The target is a bacterial protein containing a carboxymuconolactone decarboxylase-like domain, and the binder is a nanobody.

Target sequence: MSDTPDVAYLPDIYLGIRDRYPQVADALDGLGRAGEQAGPLDEREQRLTTLGIAVGALAKGAVRSNVRKALGVGCTAEEIRHVAVLAITTAGFPSAVAAMGWIDDVLAEEA

Starting nanobody: QVQLQESGGGLVQPGGSLRLSCAASGFIISKFWMSWVRQAPEKGLEWVSTINQDGDETYYKDSVKGRFTVSRDNAKNTLYLQMNSLKPEDAAQYYCARDGFFDDRFGLGGIDLRGQGTQVTVSS

Predicted structure:
């Protein structure tokens, strides 16, 4: 059985960085906020965009996280699925199908 | 409008207890990891505690572990911090924060929204 998620330790690693390296954490927070404020996209548009980036990178955990966050700011399931459809011709069909599976799993969990 | 509003701060004697509340509006709290952070005068922002979306995973800074308990009521869109056995070094402005924690690499991490805070003062 080799399917243990690589992300199992990610909360501990992230929070350890926040605890041990608070200046790095402050810089990370500041960089994130600066990115969000740098242009005209609203939070909904940003969530769908970052979801698309996660789909293109084929990053399962980031896809799952961004689906939840998109729902949290009012994006619809239809909008979220459409992001994966757009990946068919931009990231390739196998990658888009994998992301669609991850998206559908989260949408079912949140239903 | 997206907001976080902290309450429940106050003055307490060493060894005392306080319960902080944080009401979220304009977004669905259950979709996000949430954190408590604090800032003492002339100090940087210090992480205190984090809780996942469902509330079944909680994390604490070592110096508060065993004394503080983070919890959430997703039906009320509210985050809590129970603080017991308070020490003078716990005195700070406490903020609740929406944590954009990433499960993968250098995605969108860190705190992307916080409230105005609530003051905790511990005096002997």
């Amino acid at each position: 059985m080799s399917d243990t998620p690589d992300v199992a330790y990610l909360p501990d690693i992230y929070l350890g960085i926040r605890d041990r390296y608070p200046q790095v954490a402050d810089a990370l927070d500041g960089l994130g906020r600066a990115g969000e404020q740098a242009g005209p996209l609203d939070e909904r548009e940003q969530r769908l965009t970052t979801l698309g980036i996660a789909v293109g990178a084929l990053a399962k955990g980031a896809v799952r996280s961004n689906v939840r966050k998109a729902l949290g700011v009012g994006c619809t399931a239809e909008e979220i699925r459409h992001v994966a459809v757009l990946a068919i011709t931009t990231a390739g069909f196998p990658s888009a199908v994998a992301a669609m599976g991850w998206i559908d799993d989260v949408l079912a969990e949140e239903a | 409008q997206v907001q976080l509003q902290e309450s429940g701060g106050g003055l307490v004697q060493p060894g005392g207890s306080l319960r902080l509340s944080c009401a979220a509006s304009g977004f669905i709290i259950s979709k996000f990891w949430m954190s408590w952070v604090r800032q003492a005068p002339e100090k940087g922002l210090e992480w205190v505690s984090t809780i996942n979306q469902d509330g079944d995973e909680t994390y604490y800074k070592d110096s508060v572990k065993g004394r503080f308990t983070v919890s959430r009521d997703n039906a009320k869109n509210t985050l809590y911090l129970q603080m017991n056995s308070l020490k003078p070094e716990d005195a700070a402005q406490y903020y609740c924060a929406r944590d954009g924690f990433f499960d993968d690499r250098f995605g969108l991490g860190g705190i992307d929204l916080r409230g105005q805070g609530t003051q905790v003062t511990v005096s002997s």

The site is mostly helical. It includes a largely nonpolar patch around target P11, Y14 and L15, the acids D29, E36 and E43, and a basic stretch carrying R64, R68 and K69. Residues are numbered sequentially along each chain, not by an antibody scheme.

All structures and binding outcomes here are computed, and none is measured. Each mutant is made from and compared with the incumbent, the best design so far.

## Mutant 1

Problem: How does R98K, in the binder's CDR3 loop, compare with the start?

Solution: It is predicted to destabilize the complex greatly. Binder R98 forms a salt bridge with target E43, whereas the mutant cannot be placed reliably. Lysine keeps the charge, so arginine's reach or broad guanidinium group may matter.

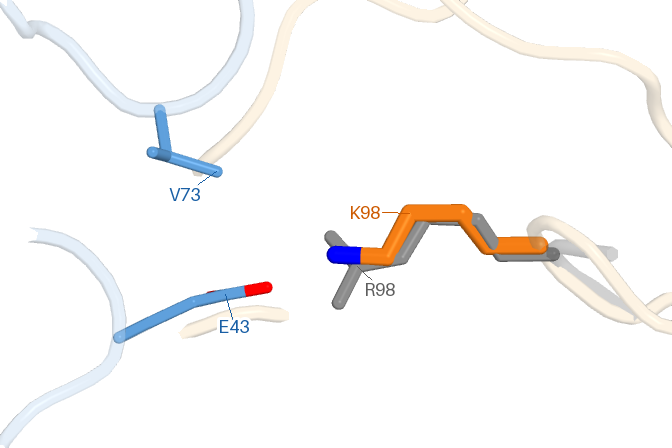
R98K overlaid on the incumbent's pose, with the old side chain gray, the new one orange, and target E43 and V73 blue. In every panel, a dashed line is a polar contact in that particular model; the text goes by what most predictions agree on, which may be fewer bonds.

## Mutant 2

Problem: What does R98K+D99I+G100A do in CDR3?

Solution: Predicted binding diminishes sharply. In the incumbent, R98 pairs with target E43, D99 hydrogen-bonds to target Y14, and the G100 backbone bonds to target K69. The mutant has no dependable pose, so the loss cannot be traced to particular contacts.

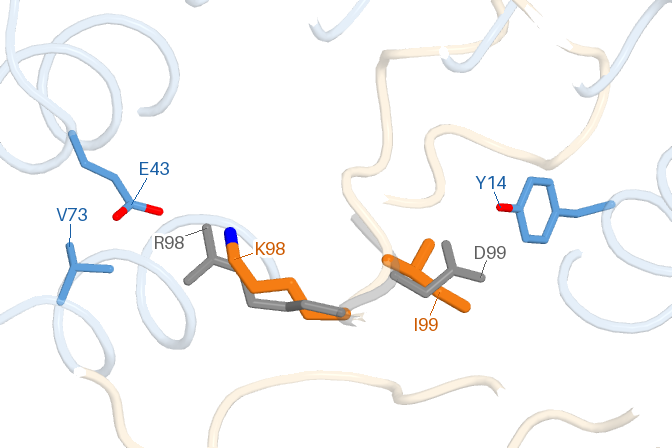
R98K+D99I overlaid on the incumbent's pose, near target Y14, E43 and V73.

## Mutant 3

Problem: What follows from F27H+G109L, in CDR1 and CDR3?

Solution: The pair is predicted to diminish binding greatly. Binder F27 only grazes target G72, as binder G109 does target L28. These faint contacts do not explain the result, and the mutant's placement is uncertain.

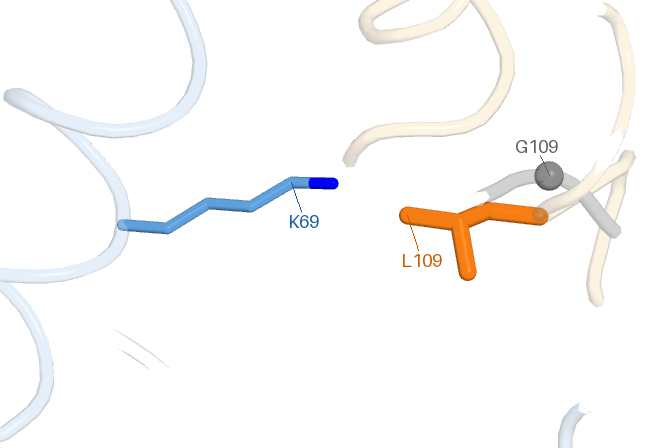
G109L, shown with target K69.

## Mutant 4

Problem: R98N puts a neutral amide in CDR3. How does it fare?

Solution: It is predicted to destabilize the complex severely. No reliable pose emerges, but a short, uncharged asparagine cannot reproduce arginine's salt bridge to target E43, which is a plausible cause.

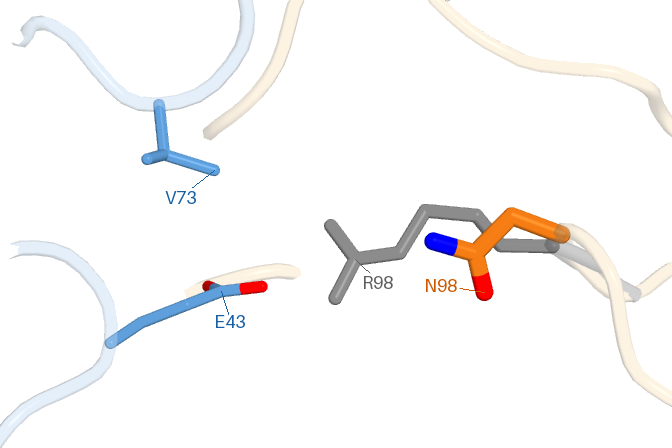
R98N overlaid on the incumbent's pose, beside target E43 and V73.

## Mutant 5

Problem: What happens when Y59L makes an aromatic CDR2 residue aliphatic?

Solution: The change is predicted to diminish binding. Binder Y59 lies against target P11 and L15. Leucine may cover this nonpolar surface less well than a flat ring, though the mutant's pose is too uncertain to tell.

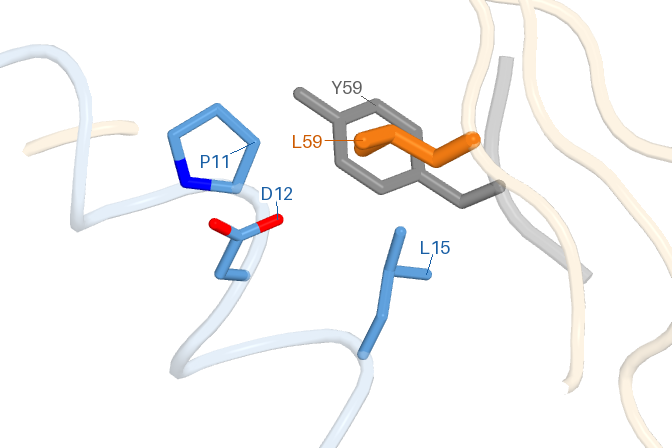
Y59L beside target P11, D12 and L15.

## Mutant 6

Problem: How does the CDR3 pair L108D+I111W perform?

Solution: It is predicted to destabilize the complex greatly. Binder L108 has no lasting contact, while I111 rests on target R18 and makes backbone hydrogen bonds to target D29 and R33. A bulky tryptophan might disturb those bonds, or the aspartate might repel target D29, but there is no trustworthy pose to decide.

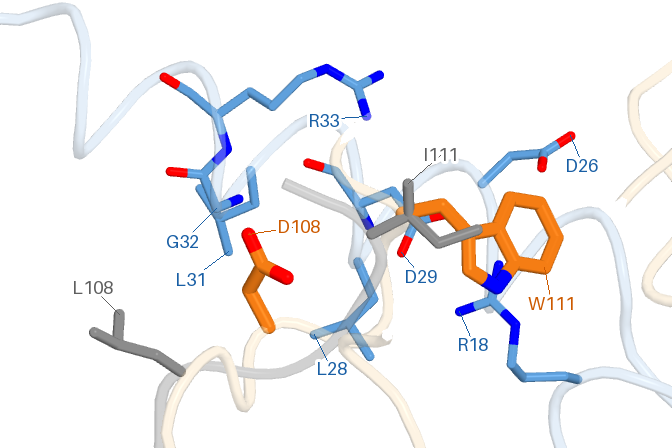
L108D+I111W overlaid on the incumbent's pose, near target R18, L28, D29 and R33.

## Mutant 7

Problem: What is the effect of R105D+G107R+L108W in CDR3?

Solution: It is predicted to boost binding greatly and becomes the incumbent. None of the old residues touches the target steadily. Now binder W108 nestles among target Y14, I17, R18, A25 and L28 and hydrogen-bonds to D29, a setting suited to a broad indole with an NH donor.

Binder D105 meets target G61 and A62, bonding to the latter's backbone, while R107 only brushes the surface. Elsewhere, binder D99 and D103 gain salt bridges to target R18 and R68, respectively. No single change can be credited, since all three arrive together.

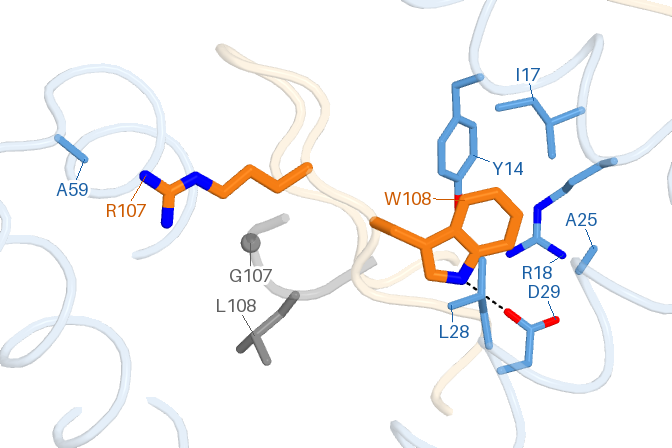
G107R+L108W with target Y14, I17, R18, A25, L28, D29 and A59, the old binder overlaid on the new pose.

## Mutant 8

Problem: How does R98Y+F102G, in CDR3, compare with the new incumbent?

Solution: Modelled binding diminishes steeply. Binder Y98 leans on target K69 in place of arginine's bridge to E43. Binder G102 gives up the phenylalanine's contacts with target A62, S65 and N66, and binder D99 loses its bridge to target R18. Either change could be responsible.

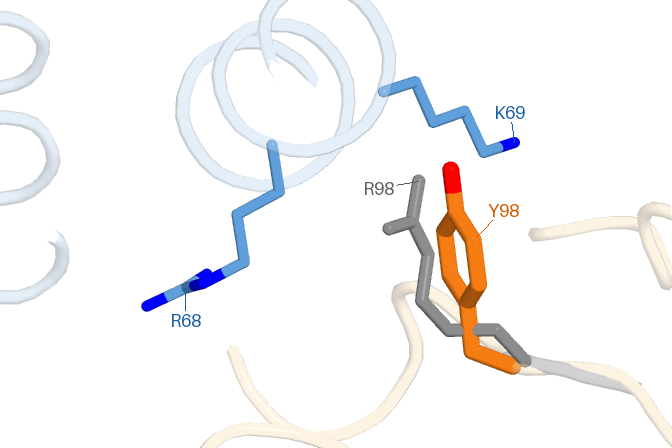
R98Y with target R68 and K69, the old binder overlaid on the new pose.

## Mutant 9

Problem: Y59V places a small, branched side chain in CDR2. What results?

Solution: It is predicted to destabilize the complex. Valine still touches target L15 but no longer reaches P11. Since leucine also falls short here, the position seems to favor a ring broad enough to span both.

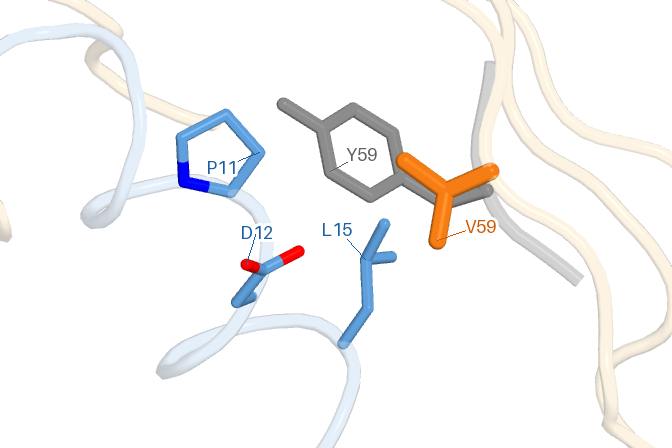
Y59V beside target P11, D12 and L15.

## Mutant 10

Problem: What comes of R98G+G110Y+D112N in CDR3?

Solution: The trio is predicted to diminish binding greatly. Where glycine made only glancing contact, binder Y110 lies against target L28, D29, G32 and E36. Both it and binder N112 hydrogen-bond to target E36, which previously faced the like charge of D112. However, the pose shifts, and the salt bridges from binder R98 and D112 to target E43 and R47 disappear. These losses may outweigh the new contacts.

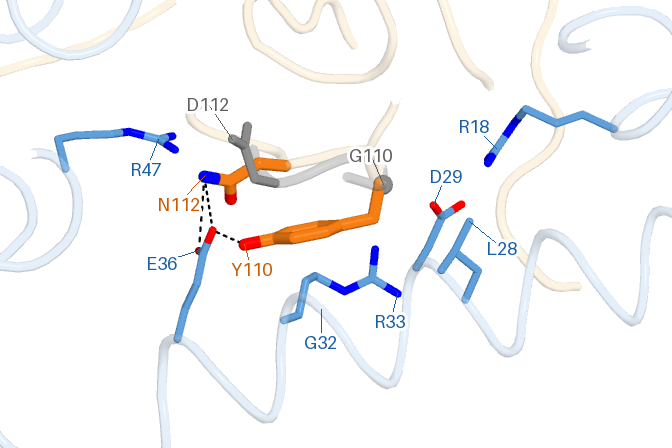
G110Y+D112N among target L28, D29, G32, E36 and R47.

## Mutant 11

Problem: How does CDR3 respond to R98I+F101W+D104K?

Solution: These changes are predicted to destabilize the complex severely, and no clear pose remains. In the incumbent, R98 bridges to target E43, F101 rests on target Y14, and D104 pairs with target R64 and R68. Those arginines would probably repel a lysine, although replacing binder R98 might alone account for the drop.

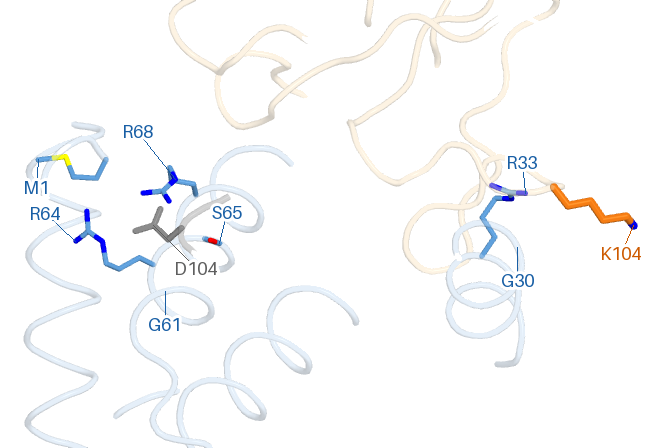
D104K overlaid on the incumbent's pose, near target G61, R64, S65 and R68.

## Mutant 12

Problem: What does F32L do in CDR1?

Solution: Binding is predicted to diminish. Binder F32 sits against target K69 and G72, whereas leucine finds no steady partner. The pose shifts, breaking binder I28's backbone bond to target G72 and binder K31's bridge to target E110. Despite new contacts elsewhere, the ring appears important for seating CDR1.

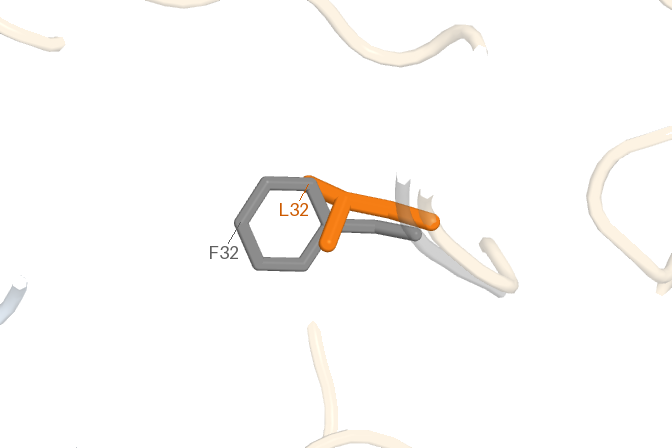
F32L, with the old binder overlaid on the new pose and no target residue near enough to draw.

## Mutant 13

Problem: How does R98K fare in the CDR3 inherited from mutant 7?

Solution: It is again predicted to destabilize the complex greatly. Lysine scarcely reaches target E43, which pairs with binder R114 instead. Binder D99 loses its bridge to target R18, and binder D105 its bond to target A62, suggesting that R98 also helps position the loop.

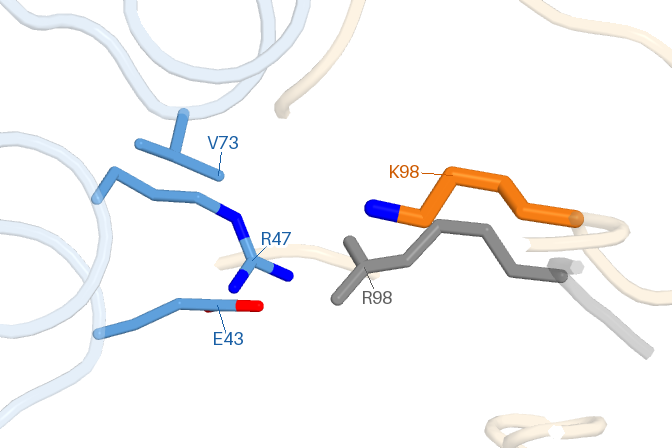
R98K with target E43, R47 and V73.

## Mutant 14

Problem: F101D swaps a CDR3 ring for an acid. What is the outcome?

Solution: The swap is predicted to stabilize the complex and is carried forward. Binder F101 touched target Y14 and made a backbone bond to K69. D101 instead hydrogen-bonds to target S65 and forms a salt bridge with R68. Binder F102 meanwhile moves from target S65 onto P11, Y14 and L15. The gain plausibly comes from an acid facing the basic stretch while a ring still covers the nonpolar patch.

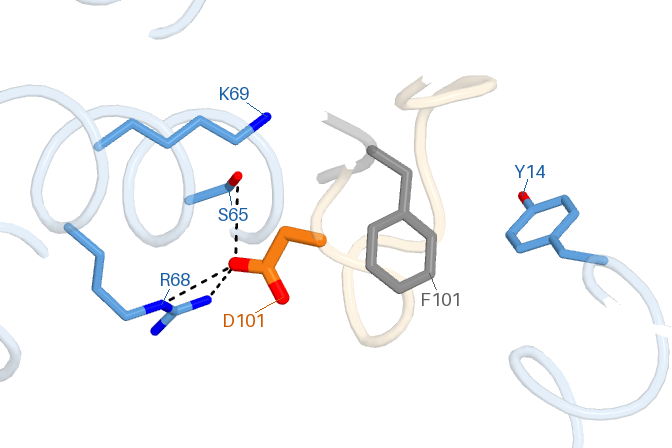
F101D with target Y14, S65, R68 and K69.

## Mutant 15

Problem: What if D101F+F102D reverses these CDR3 neighbors?

Solution: The reversal is predicted to boost binding, giving a new incumbent. Binder F101 covers target L10, P11 and Y14, while D102 takes over the contact with target S65 and the bridge to R68. Binder D99 and G100 regain hydrogen bonds to target Y14 and K69, though D99 loses its bridge to target R18. This order of ring and acid may fit the loop more comfortably.

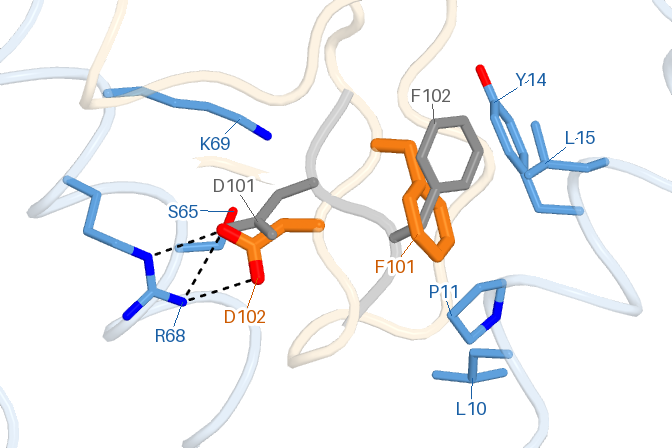
D101F+F102D with target L10, P11, Y14, S65 and R68.

## Mutant 16

Problem: Where does R98F+D99P+D112S, all in CDR3, rank?

Solution: It is predicted to diminish binding drastically. The changes remove side chains that bond to target E43, Y14 and R47, respectively, and proline may also distort the loop. With no credible pose, their separate effects remain unknown.

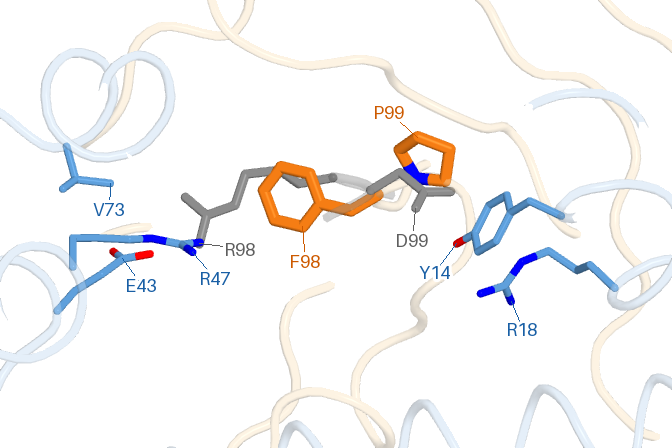
R98F+D99P overlaid on the incumbent's pose, near target Y14, R18, E43 and R47.

## Mutant 17

Problem: D104E lengthens a CDR3 acid. What follows?

Solution: Predicted binding is essentially unchanged, so the incumbent keeps D104. Both acids touch target G61 and R64 and form salt bridges with R64 and R68. The long, flexible arginines probably accommodate either length.

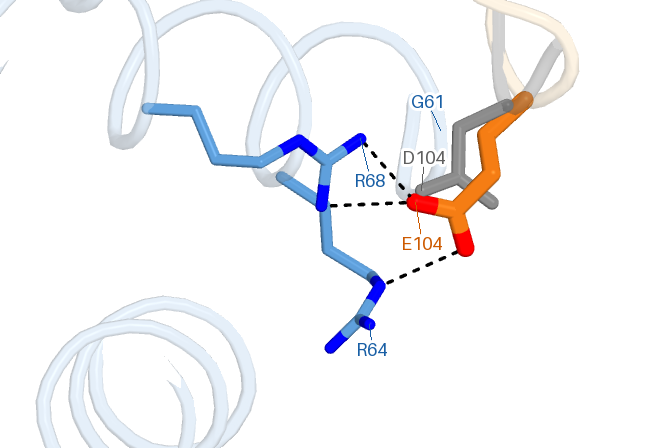
D104E with target G61, R64 and R68.

## Mutant 18

Problem: How does K31L+W108F, in CDR1 and CDR3, perform?

Solution: The pair is predicted to destabilize the complex greatly. Binder L31 keeps contact with target L71 and G72 and adds R68, but cannot form lysine's salt bridge to E110. Of tryptophan's partners, binder F108 retains only target L28, and it has no donor for D29. Both losses may contribute.

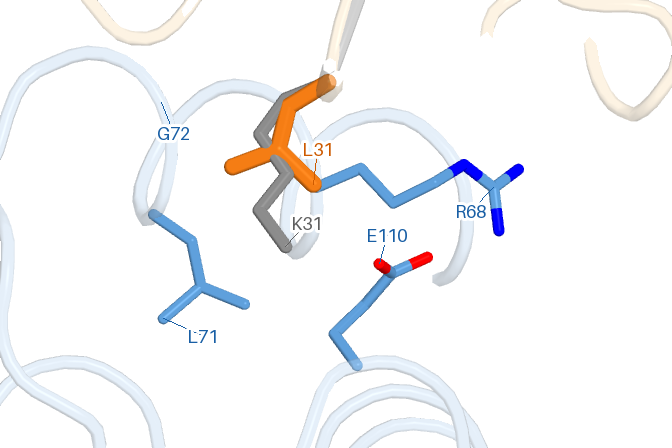
K31L with target R68, L71, G72 and E110.

## The resulting design

Mutant 15 is the best overall. It differs from the start by F102D+R105D+G107R+L108W, a combination predicted to boost binding greatly.

Final nanobody: QVQLQESGGGLVQPGGSLRLSCAASGFIISKFWMSWVRQAPEKGLEWVSTINQDGDETYYKDSVKGRFTVSRDNAKNTLYLQMNSLKPEDAAQYYCARDGFDDDDFRWGGIDLRGQGTQVTVSS

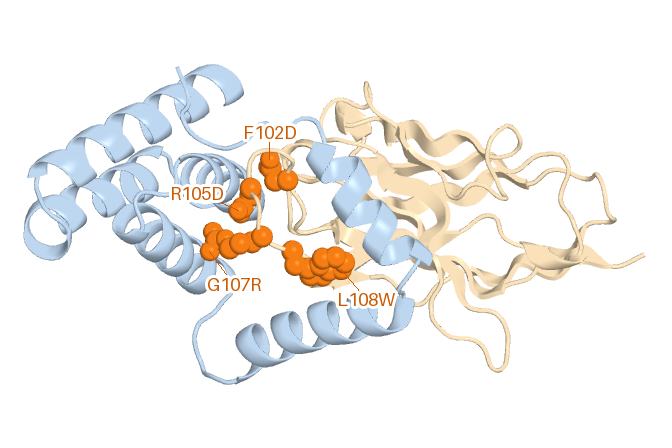
The final complex, with the target pale blue, the binder pale orange and side chains that differ from the start as orange spheres.

## What this target wants

The predictions favor a CDR3 that matches each part of the site chemically. Arginine at binder position 98, facing target E43, has the clearest support: every mutant replacing it fares far worse, even with lysine as the only change.

Acids at binder positions 102 and 104 suit the basic stretch around target R64 and R68, with aspartate or glutamate serving at 104. Binder F101 covers the nonpolar patch at target P11 and Y14. Binder W108 fills the space between target Y14 and L28 while bonding to D29, although its contribution is never isolated.

Outside CDR3, the predictions favor aromatic rings at binder positions 32 and 59, and possibly lysine at 31 opposite target E110. They argue against replacing those rings with smaller aliphatic groups and, less certainly, against a positive charge at binder 104 or trading the salt bridges to target E43 and R47 for extra packing.